# Fitting a nanobody to a helical surface of uracil-DNA glycosylase

How does a binder grip a surface where small nonpolar side chains lie among acidic ones? Alanine and proline offer little area to bury, while carboxylates need polar partners to replace any water they lose. This is the problem facing a 114-residue nanobody on a mostly helical site of uracil-DNA glycosylase, a DNA repair enzyme, from Roseobacteraceae. All structures here are computed rather than measured, so every effect on binding is a prediction.

Target sequence: MTLEDYTNILRNKTGQPVPDFDPDGPLSDAEYLVVLLRPGQRGAGQTNILSPTKNDDQTARNMRELFTDAGWEMDRILFSNICPYPDPAGGNAKPTSEEIRLGTAYLRRLITLLPKLKAVALMGLDAQKAAPELKNLGVKVVCTYHPSPLVKANKSKYETIVPNLAAILERK

Starting nanobody: QVQLQESGGGLVQAGGSLRLSCAASGSISSINYMGWYRQAPGKQREFVAISLRRGTLYAGSVKGRFTISRDNAKNTVYLQMNSLEPEDTAVYYCNVLDGRVLYWGQGTQVTVSA

Here is the predicted structure of the unmutated complex.
């Protein structure tokens, strides 16, 4: 199963606008997987692409800085979300418990498609709920706070992100 | 309960050098990560350097000028700062990650005059 097949399966199962992975990113060659909350809303006529290098919002800028500082090679990171589609109501609602449960199953499948994967970062409380389900896949999992501007304003939380990302690269 | 104490800050002219030290004490398990951050007046605290068991990481602004090292027998991390410039003026903090808990020192002032 390819990443394109994976995305199309999710579109069919959910009936939702699941964005493509960045075609200029590592795709199945990814060494790192970053899991955030859910895709933002998108403008009419555009395909949403999961890329902090192509997005120009504050969360994307924060991610670029954090991963660079932690020694995660941006060109080797695949970006994803615990809920793979935007808020169906058109807002910014958090994923429901059922969306997180189903999203965790999708995430487990995605990981099986990444043979070079070294580590997974679960960024934020909702993404971290997937951590127990990933332990049996034999991948390194690091949990951090979300890189949002709101978290950045909370210095004590934000300052833990780089140390945790950096430390997982050296374990075992 | 980890306690950290920085030392070695001071006033130096641009182009000069300083060496910072940070000694860790208390209930310490195996320390994998030791690091340095800094905070300039009116700015957010920012990453400077990280020492891991098998490598080091540096912020782009200090790479090639600063060197982090550690003495595991003394539970001490060092930051050698060369070619200092006025923009390096800040309070420098060390930190240690023990498990998932990040411990911070009290900071040491570094002032670089033109």
């Amino acid at each position: 199963m390819t990443l394109e097949d994976y995305t199309n399966i999710l579109r069919n199962k959910t009936g939702q606008p699941v964005p493509d992975f960045d075609p200029d990113g590592p795709l199945s060659d990814a060494e790192y997987l970053v899991v955030l909350l859910r895709p933002g809303q998108r403008g009419a006529g555009q395909t949403n692409i999961l890329s902090p290098t192509k997005n120009d919002d504050q969360t994307a800028r924060n991610m670029r800085e954090l991963f660079t500082d932690a020694g995660w090679e941006m060109d080797r990171i695949l970006f994803s979300n615990i809920c793979p589609y935007p808020d169906p109501a058109g807002g910014n609602a958090k994923p429901t418990s059922e969306e997180i449960r189903l999203g965790t199953a999708y995430l487990r499948r995605l990981i099986t498609l990444l043979p070079k994967l070294k580590a997974v970062a679960l960024m934020g409380l909702d993404a971290q709920k997937a951590a127990p389900e990933l332990k049996n896949l034999g991948v390194k999992v690091v949990c951090t706070y979300h890189p949002s501007p709101l978290v950045k304003a909370n210095k004590s939380k934000y300052e833990t992100i780089v140390p945790n990302l950096a430390a997982i690269l050296e374990r075992k | 309960q980890v306690q950290l104490q920085e030392s070695g800050g001071g006033l130096v002219q641009a182009g000069g050098s300083l060496r910072l030290s940070c000694a860790a004490s208390g209930s310490i398990s195996s320390i994998n990560y030791m690091g340095w951050y800094r905070q300039a007046p009116g700015k957010q605290r920012e990453f400077v350097a990280i020492s891991l068991r098998r490598g080091t990481l540096y912020a782009g602004s200090v790479k090639g000028r600063f060197t982090i090292s550690r003495d595991n027998a003394k539970n001490t991390v060092y930051l050698q700062m060369n070619s200092l410039e006025p923009e390096d003026t800040a309070v420098y903090y060390c930190n240690v990650l023990d498990g998932r808990v990040l411990y911070w020192g009290q900071g040491t002032q570094v002032t670089v005059s033109a």

Numbering runs sequentially along each chain, without an antibody scheme. Substitutions are always in the binder, whose variable loops are called CDR1, CDR2 and CDR3.

## CDR3 at target Pro163 and CDR2 at target Glu170

Problem: Binder Arg54 in CDR2 rests against target Glu170 and makes a backbone hydrogen bond to it, while binder Leu102 in CDR3 covers target Thr160 and Pro163. Is predicted binding lower or higher after Arg54Tyr and Leu102Met?

Solution: Much lower. The variant has no reliable placement on the target. Both substitutions disturb existing contacts, so either could be responsible.

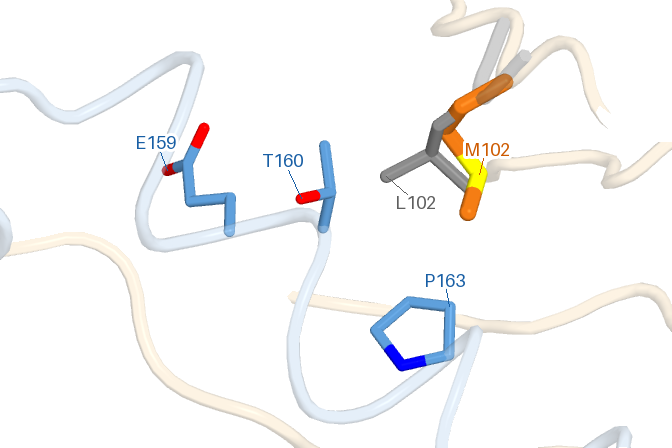
Leu102Met is overlaid on the earlier pose, with the old side chain gray, the new one orange and target Glu159, Thr160 and Pro163 blue. The close-ups each come from a single predicted structure, whose polar contacts are dashed; some don't hold up in repeat predictions, and the text doesn't count them.

Problem: Does Leu102Ile alone, at that same contact with target Thr160 and Pro163, cost us anything?

Solution: Yes, predicted binding falls, and the pose is uncertain. Isoleucine matches leucine in size and nonpolar character but branches closer to the backbone, which suggests that shape matters here.

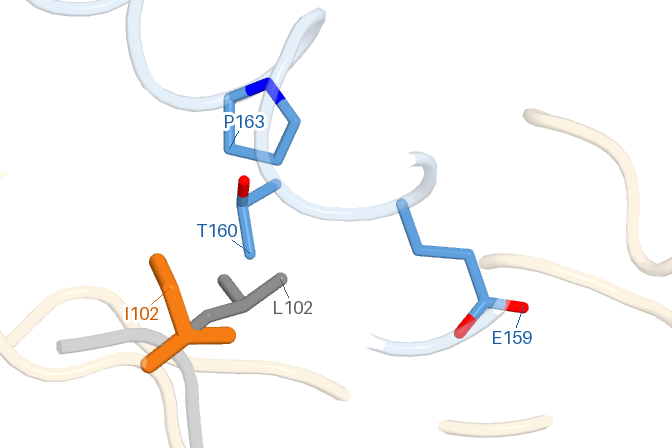
Leu102Ile is overlaid on the earlier pose beside target Glu159, Thr160 and Pro163.

Problem: Binder Asn32 in CDR1 only grazes target Arg171. Does Asn32Phe, together with Leu102Gln over target Thr160 and Pro163, improve binding?

Solution: No, modelled binding is far worse, with no dependable pose. A polar amide may be a poor partner for the proline ring, though the phenylalanine could also contribute.

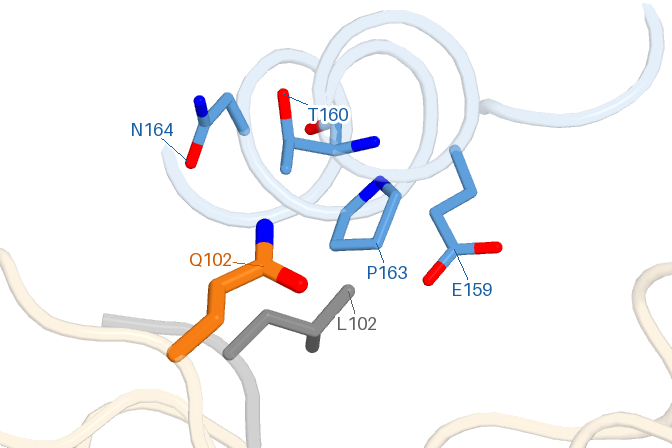
Leu102Gln appears with target Glu159, Thr160, Pro163 and Asn164.

Problem: Arg54Lys replaces the arginine that leans on and hydrogen bonds to target Glu170. Is it true that this variant binds more poorly than the starting design?

Solution: No, it is predicted to bind more strongly, and it becomes the best design so far. Lysine keeps the positive charge and the backbone hydrogen bond but loses the packing, so the contacts do not explain the gain.

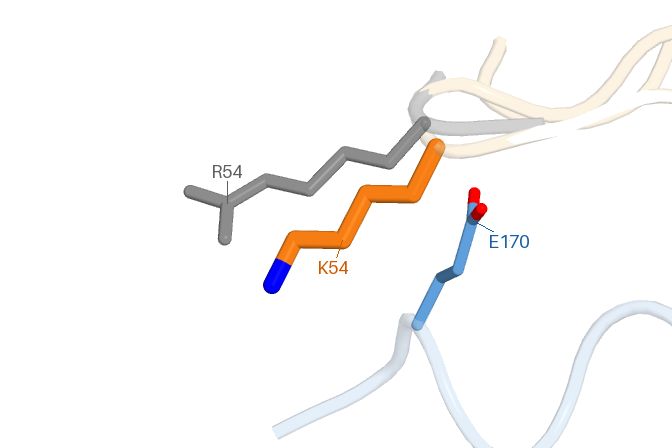
Arg54Lys appears beside target Glu170.

Problem: In CDR3, Arg100 brushes target Cys143, Asn164 and Arg171, while binder Leu102 lies on target Thr160 and Pro163. Might Arg100Tyr with Leu102Trp make a weaker binder?

Solution: Yes, a far weaker one in the prediction, with no clear docking position. Two aromatic rings may be too bulky for this stretch, though their effects cannot be separated.

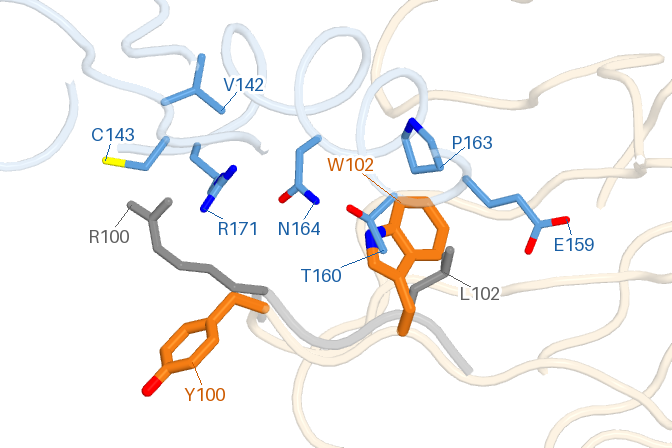
Arg100Tyr and Leu102Trp are overlaid on the earlier pose near target Cys143, Thr160, Pro163 and Asn164.

Problem: In CDR2, Ile50 lightly touches target Asp69, Val162 and Ala166, and binder Leu52 sits against target Ala166 and Glu170. How does predicted affinity change with Ile50Asp and Leu52Val?

Solution: It falls steeply, and no trustworthy pose emerges. Aspartate may be repelled by target Asp69, and the shorter valine may fail to reach the helix.

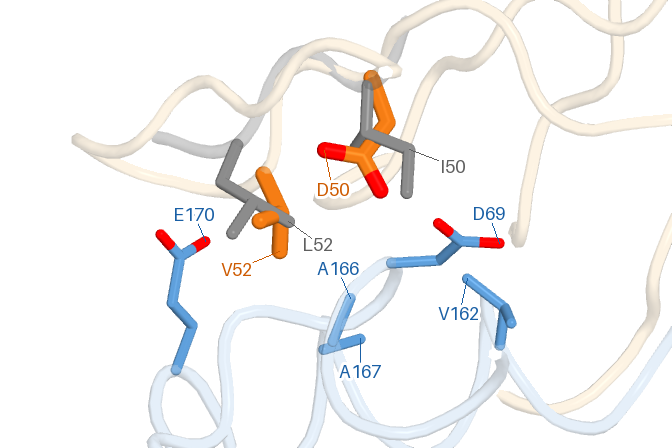
Ile50Asp and Leu52Val are overlaid on the earlier pose near target Asp69, Val162, Ala166 and Glu170.

## The loops along the target's last helix

Problem: Binder Asn32 now skims target Glu170. Is predicted binding lower or higher after Asn32Lys, paired with Leu102Asn at the contact with target Thr160 and Pro163?

Solution: Much lower, and the binding geometry is unresolved. Any attraction between lysine and glutamate fails to rescue the variant, perhaps because the short, polar asparagine cannot replace leucine's packing.

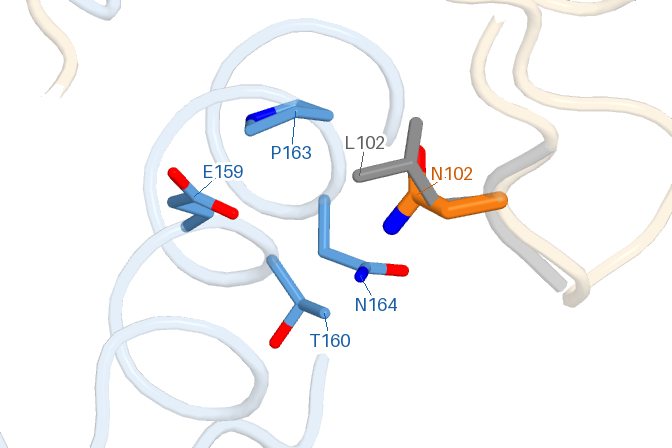
Leu102Asn is overlaid on the earlier pose beside target Thr160, Pro163 and Asn164.

Problem: Binder Tyr33 in CDR1 lies against target Pro163, and binder Arg100 grazes target Cys143, Asn164 and Arg171. Do Tyr33Asp and Arg100Leu cost us anything?

Solution: Yes, a great deal of predicted binding, along with a reliable pose. The pair removes an aromatic contact and makes the binder more negative, and either change could hurt on this acidic site.

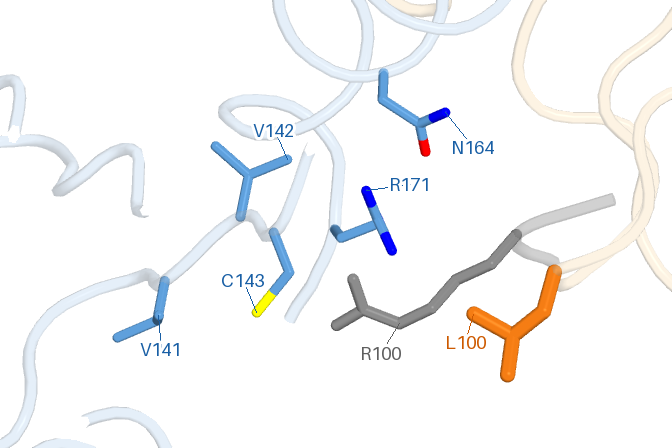
Arg100Leu is overlaid on the earlier pose near target Cys143, Asn164 and Arg171.

Problem: Binder Leu57 in CDR2 covers target Ala70 and Gly71, as binder Leu102 covers target Thr160 and Pro163. Do Leu57Met and Leu102Ser improve binding?

Solution: No, computed binding is far worse, and the placement is uncertain. Serine probably leaves the proline poorly covered, while methionine's own effect is unknown.

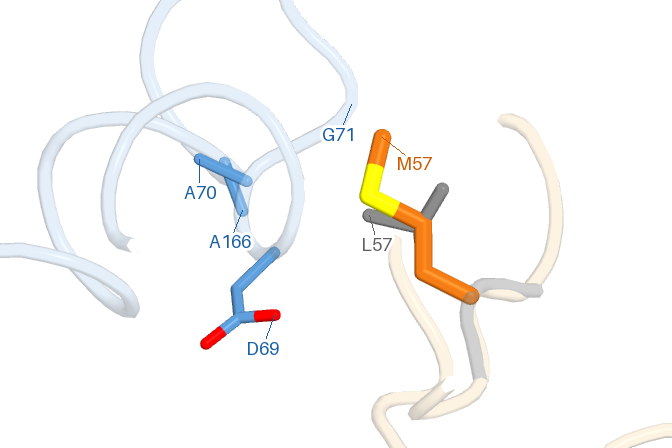
Leu57Met is overlaid on the earlier pose beside target Asp69, Ala70 and Gly71.

Problem: Binder Lys54 makes a backbone hydrogen bond to target Glu170, and Leu97 in CDR3 rests on target Pro163 and Asn164. Does a variant with Lys54Arg and Leu97Ser bind more poorly than the best design so far?

Solution: Yes, it is predicted to bind far more poorly, with no convincing pose. Restoring arginine undoes the earlier gain, but the size of the drop suggests that losing leucine's packing matters too.

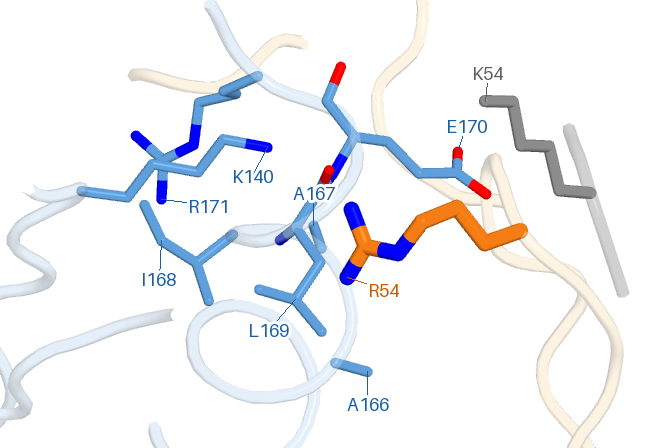
Lys54Arg is overlaid on the earlier pose near target Ala167, Glu170 and Arg171.

Problem: Arg100Thr changes the light contact with target Cys143, Asn164 and Arg171, and Leu102Tyr changes the packing on target Thr160 and Pro163. Might they weaken the binder?

Solution: Yes, expected binding is much weaker, and the complex is poorly defined. Tyrosine's rigid ring may not fit where leucine does, although threonine could share the blame.

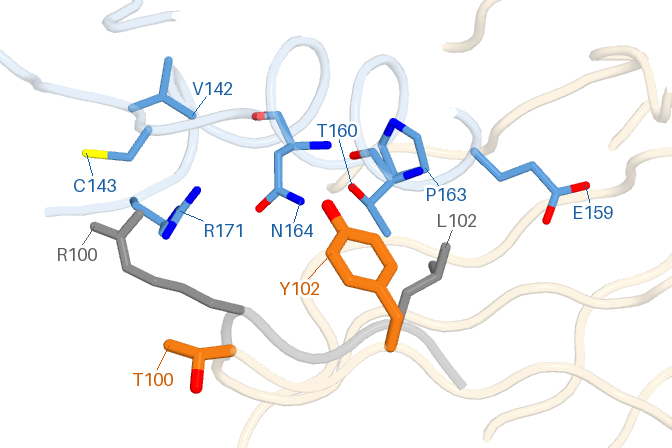
Arg100Thr and Leu102Tyr are overlaid on the earlier pose near target Cys143, Thr160, Pro163 and Asn164.

Problem: Binder Ile50 just reaches target Asp69, Val162 and Ala166, and binder Lys54 hydrogen bonds to target Glu170. What happens to predicted affinity with Ile50Tyr and Lys54Arg?

Solution: It drops sharply, leaving no dependable pose. The return to arginine seems insufficient to explain so large a loss, so tyrosine may be crowding the interface.

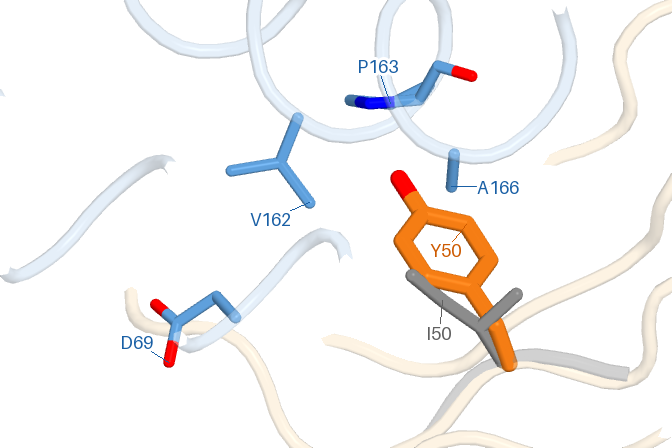
Ile50Tyr is overlaid on the earlier pose beside target Asp69, Val162, Pro163 and Ala166.

## The CDR2 turn around target Glu170

Problem: Binder Gly55 in CDR2 scarcely meets target Glu170, and Gly99 in CDR3 has no lasting target contact. Is predicted binding lower or higher after Gly55Asn and Gly99Asn?

Solution: Higher, and both join Lys54 in the best design so far. Binder Asn55 nestles against target Glu170 with backbone and side-chain hydrogen bonds, while binder Asn99 still has no steady partner. Elsewhere, binder Asn32 gains a hydrogen bond to the backbone of target Ala167, and binder Ile50 settles onto target Ala166. An amide suits a carboxylate, making position 55 a plausible source of the gain, but neither substitution is tested alone.

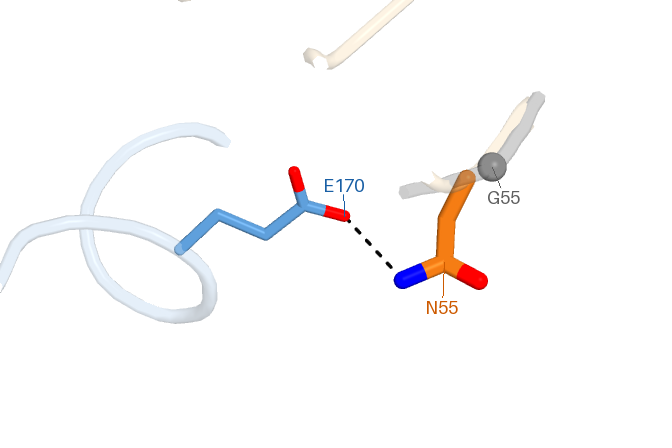
Gly55Asn appears beside target Glu170.

Problem: Binder Lys54 now packs against target Glu170 as well as making its backbone hydrogen bond. Does Lys54Arg alone cost us anything?

Solution: No, predicted binding stays about the same. Arginine makes the same contacts, so lysine's earlier advantage seems to depend on the surrounding sequence. The best design so far keeps lysine.

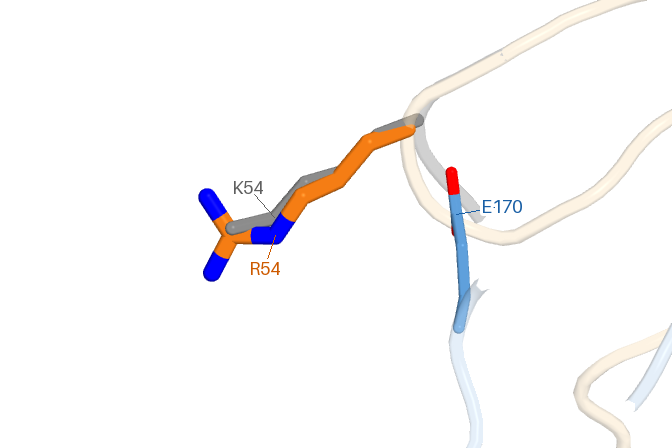
Lys54Arg appears beside target Glu170.

## The surface from target Pro163 to Ala167

Problem: Binder Leu52 lies on target Ala166 and Glu170, and binder Leu97 on target Asn164. Do Leu52Tyr and Leu97Ile make the binder better?

Solution: No, modelled binding is far worse, without a credible pose. Added bulk at one position or shifted branching at the other may spoil a close fit to the helix.

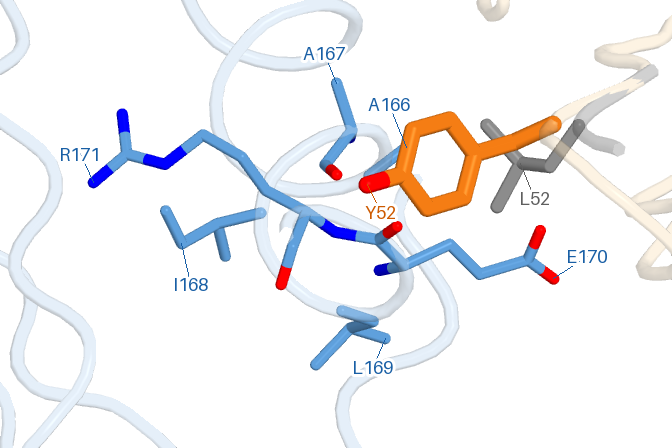
Leu52Tyr is overlaid on the earlier pose near target Ala166, Ala167 and Glu170.

Problem: Tyr33His changes the ring resting on target Pro163. Would you expect this variant to bind more poorly than the best design so far?

Solution: Yes, predicted binding is far poorer, and the placement becomes unreliable. Histidine is smaller and more polar, so this position probably needs tyrosine's broader face or its hydroxyl. That also fits the earlier variant containing Tyr33Asp.

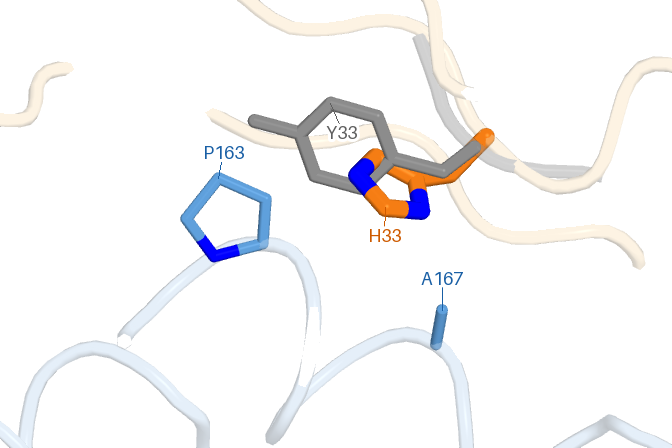
Tyr33His is overlaid on the earlier pose beside target Pro163 and Ala167.

Problem: Binder Ile31 in CDR1 has no steady target contact, while binder Ile50 rests on target Ala166. Might Ile31Phe with Ile50Leu make a weaker binder?

Solution: It is predicted to be stronger, in fact, and both substitutions are kept. Binder Phe31 makes no lasting contact, and binder Leu50 only brushes target Pro163 and Ala166. Binder Tyr33 shifts from target Pro163 to Ala167, and framework Tyr37 now lies against target Glu159 and hydrogen bonds to its backbone. Binder Asn32 loses its bond to target Ala167, and binder Gln44 its packing on target Lys155. The benefit may come from a resettling of the interface and cannot be assigned to either substitution.

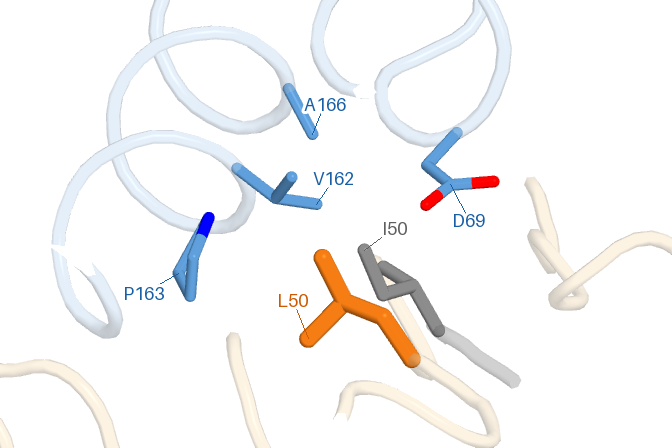
Ile50Leu appears with target Asp69, Val162, Pro163 and Ala166.

## The whole interface

The best design overall carries Ile31Phe, Ile50Leu, Arg54Lys, Gly55Asn and Gly99Asn. It is predicted to bind far better than the start, and its interface is modelled with confidence.

Final nanobody: QVQLQESGGGLVQAGGSLRLSCAASGSISSFNYMGWYRQAPGKQREFVALSLRKNTLYAGSVKGRFTISRDNAKNTVYLQMNSLEPEDTAVYYCNVLDNRVLYWGQGTQVTVSA

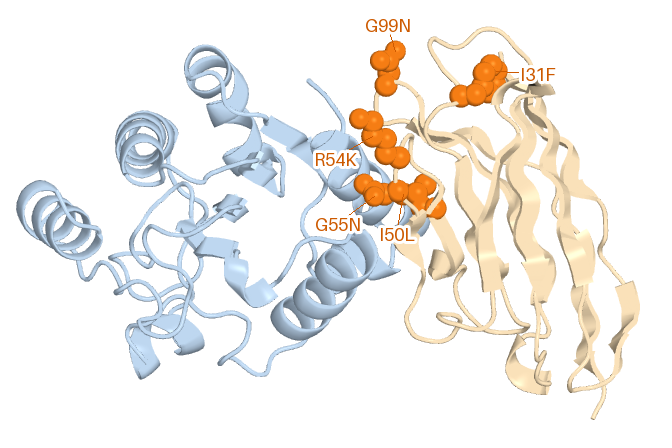
The final complex shows the target in pale blue and the binder in pale orange, with side chains that differ from the start as orange spheres.

What does this target want from a binder? The predictions favor closely fitted hydrophobic side chains along its last helix. Binder Leu102 covers target Glu159, Thr160 and Pro163, and binder Tyr33 covers target Ala167; single substitutions support keeping both. Leucine also appears suitable at binder positions 52, 57 and 97, against target Ala166, Ala70 and Pro163 respectively, although that evidence comes from paired changes.

Around this core, the predictions favor polar partners for the glutamates. Target Glu170 takes backbone hydrogen bonds from binder residues 53 to 55, a salt bridge from binder Arg53 and a further hydrogen bond from binder Asn55. Lysine or arginine serves at position 54 once the two new asparagines are present. The binder's framework holds target Glu159 with Tyr37, Trp104 and a salt bridge from Arg45, while its Phe47 covers target Asp69 and Val162.

The predictions disfavor reshaping binder Leu102 or shrinking binder Tyr33. With less certainty about the cause, they also argue against aspartate or tyrosine at binder position 50, and against trading the contact leucines for small polar side chains or bulky rings.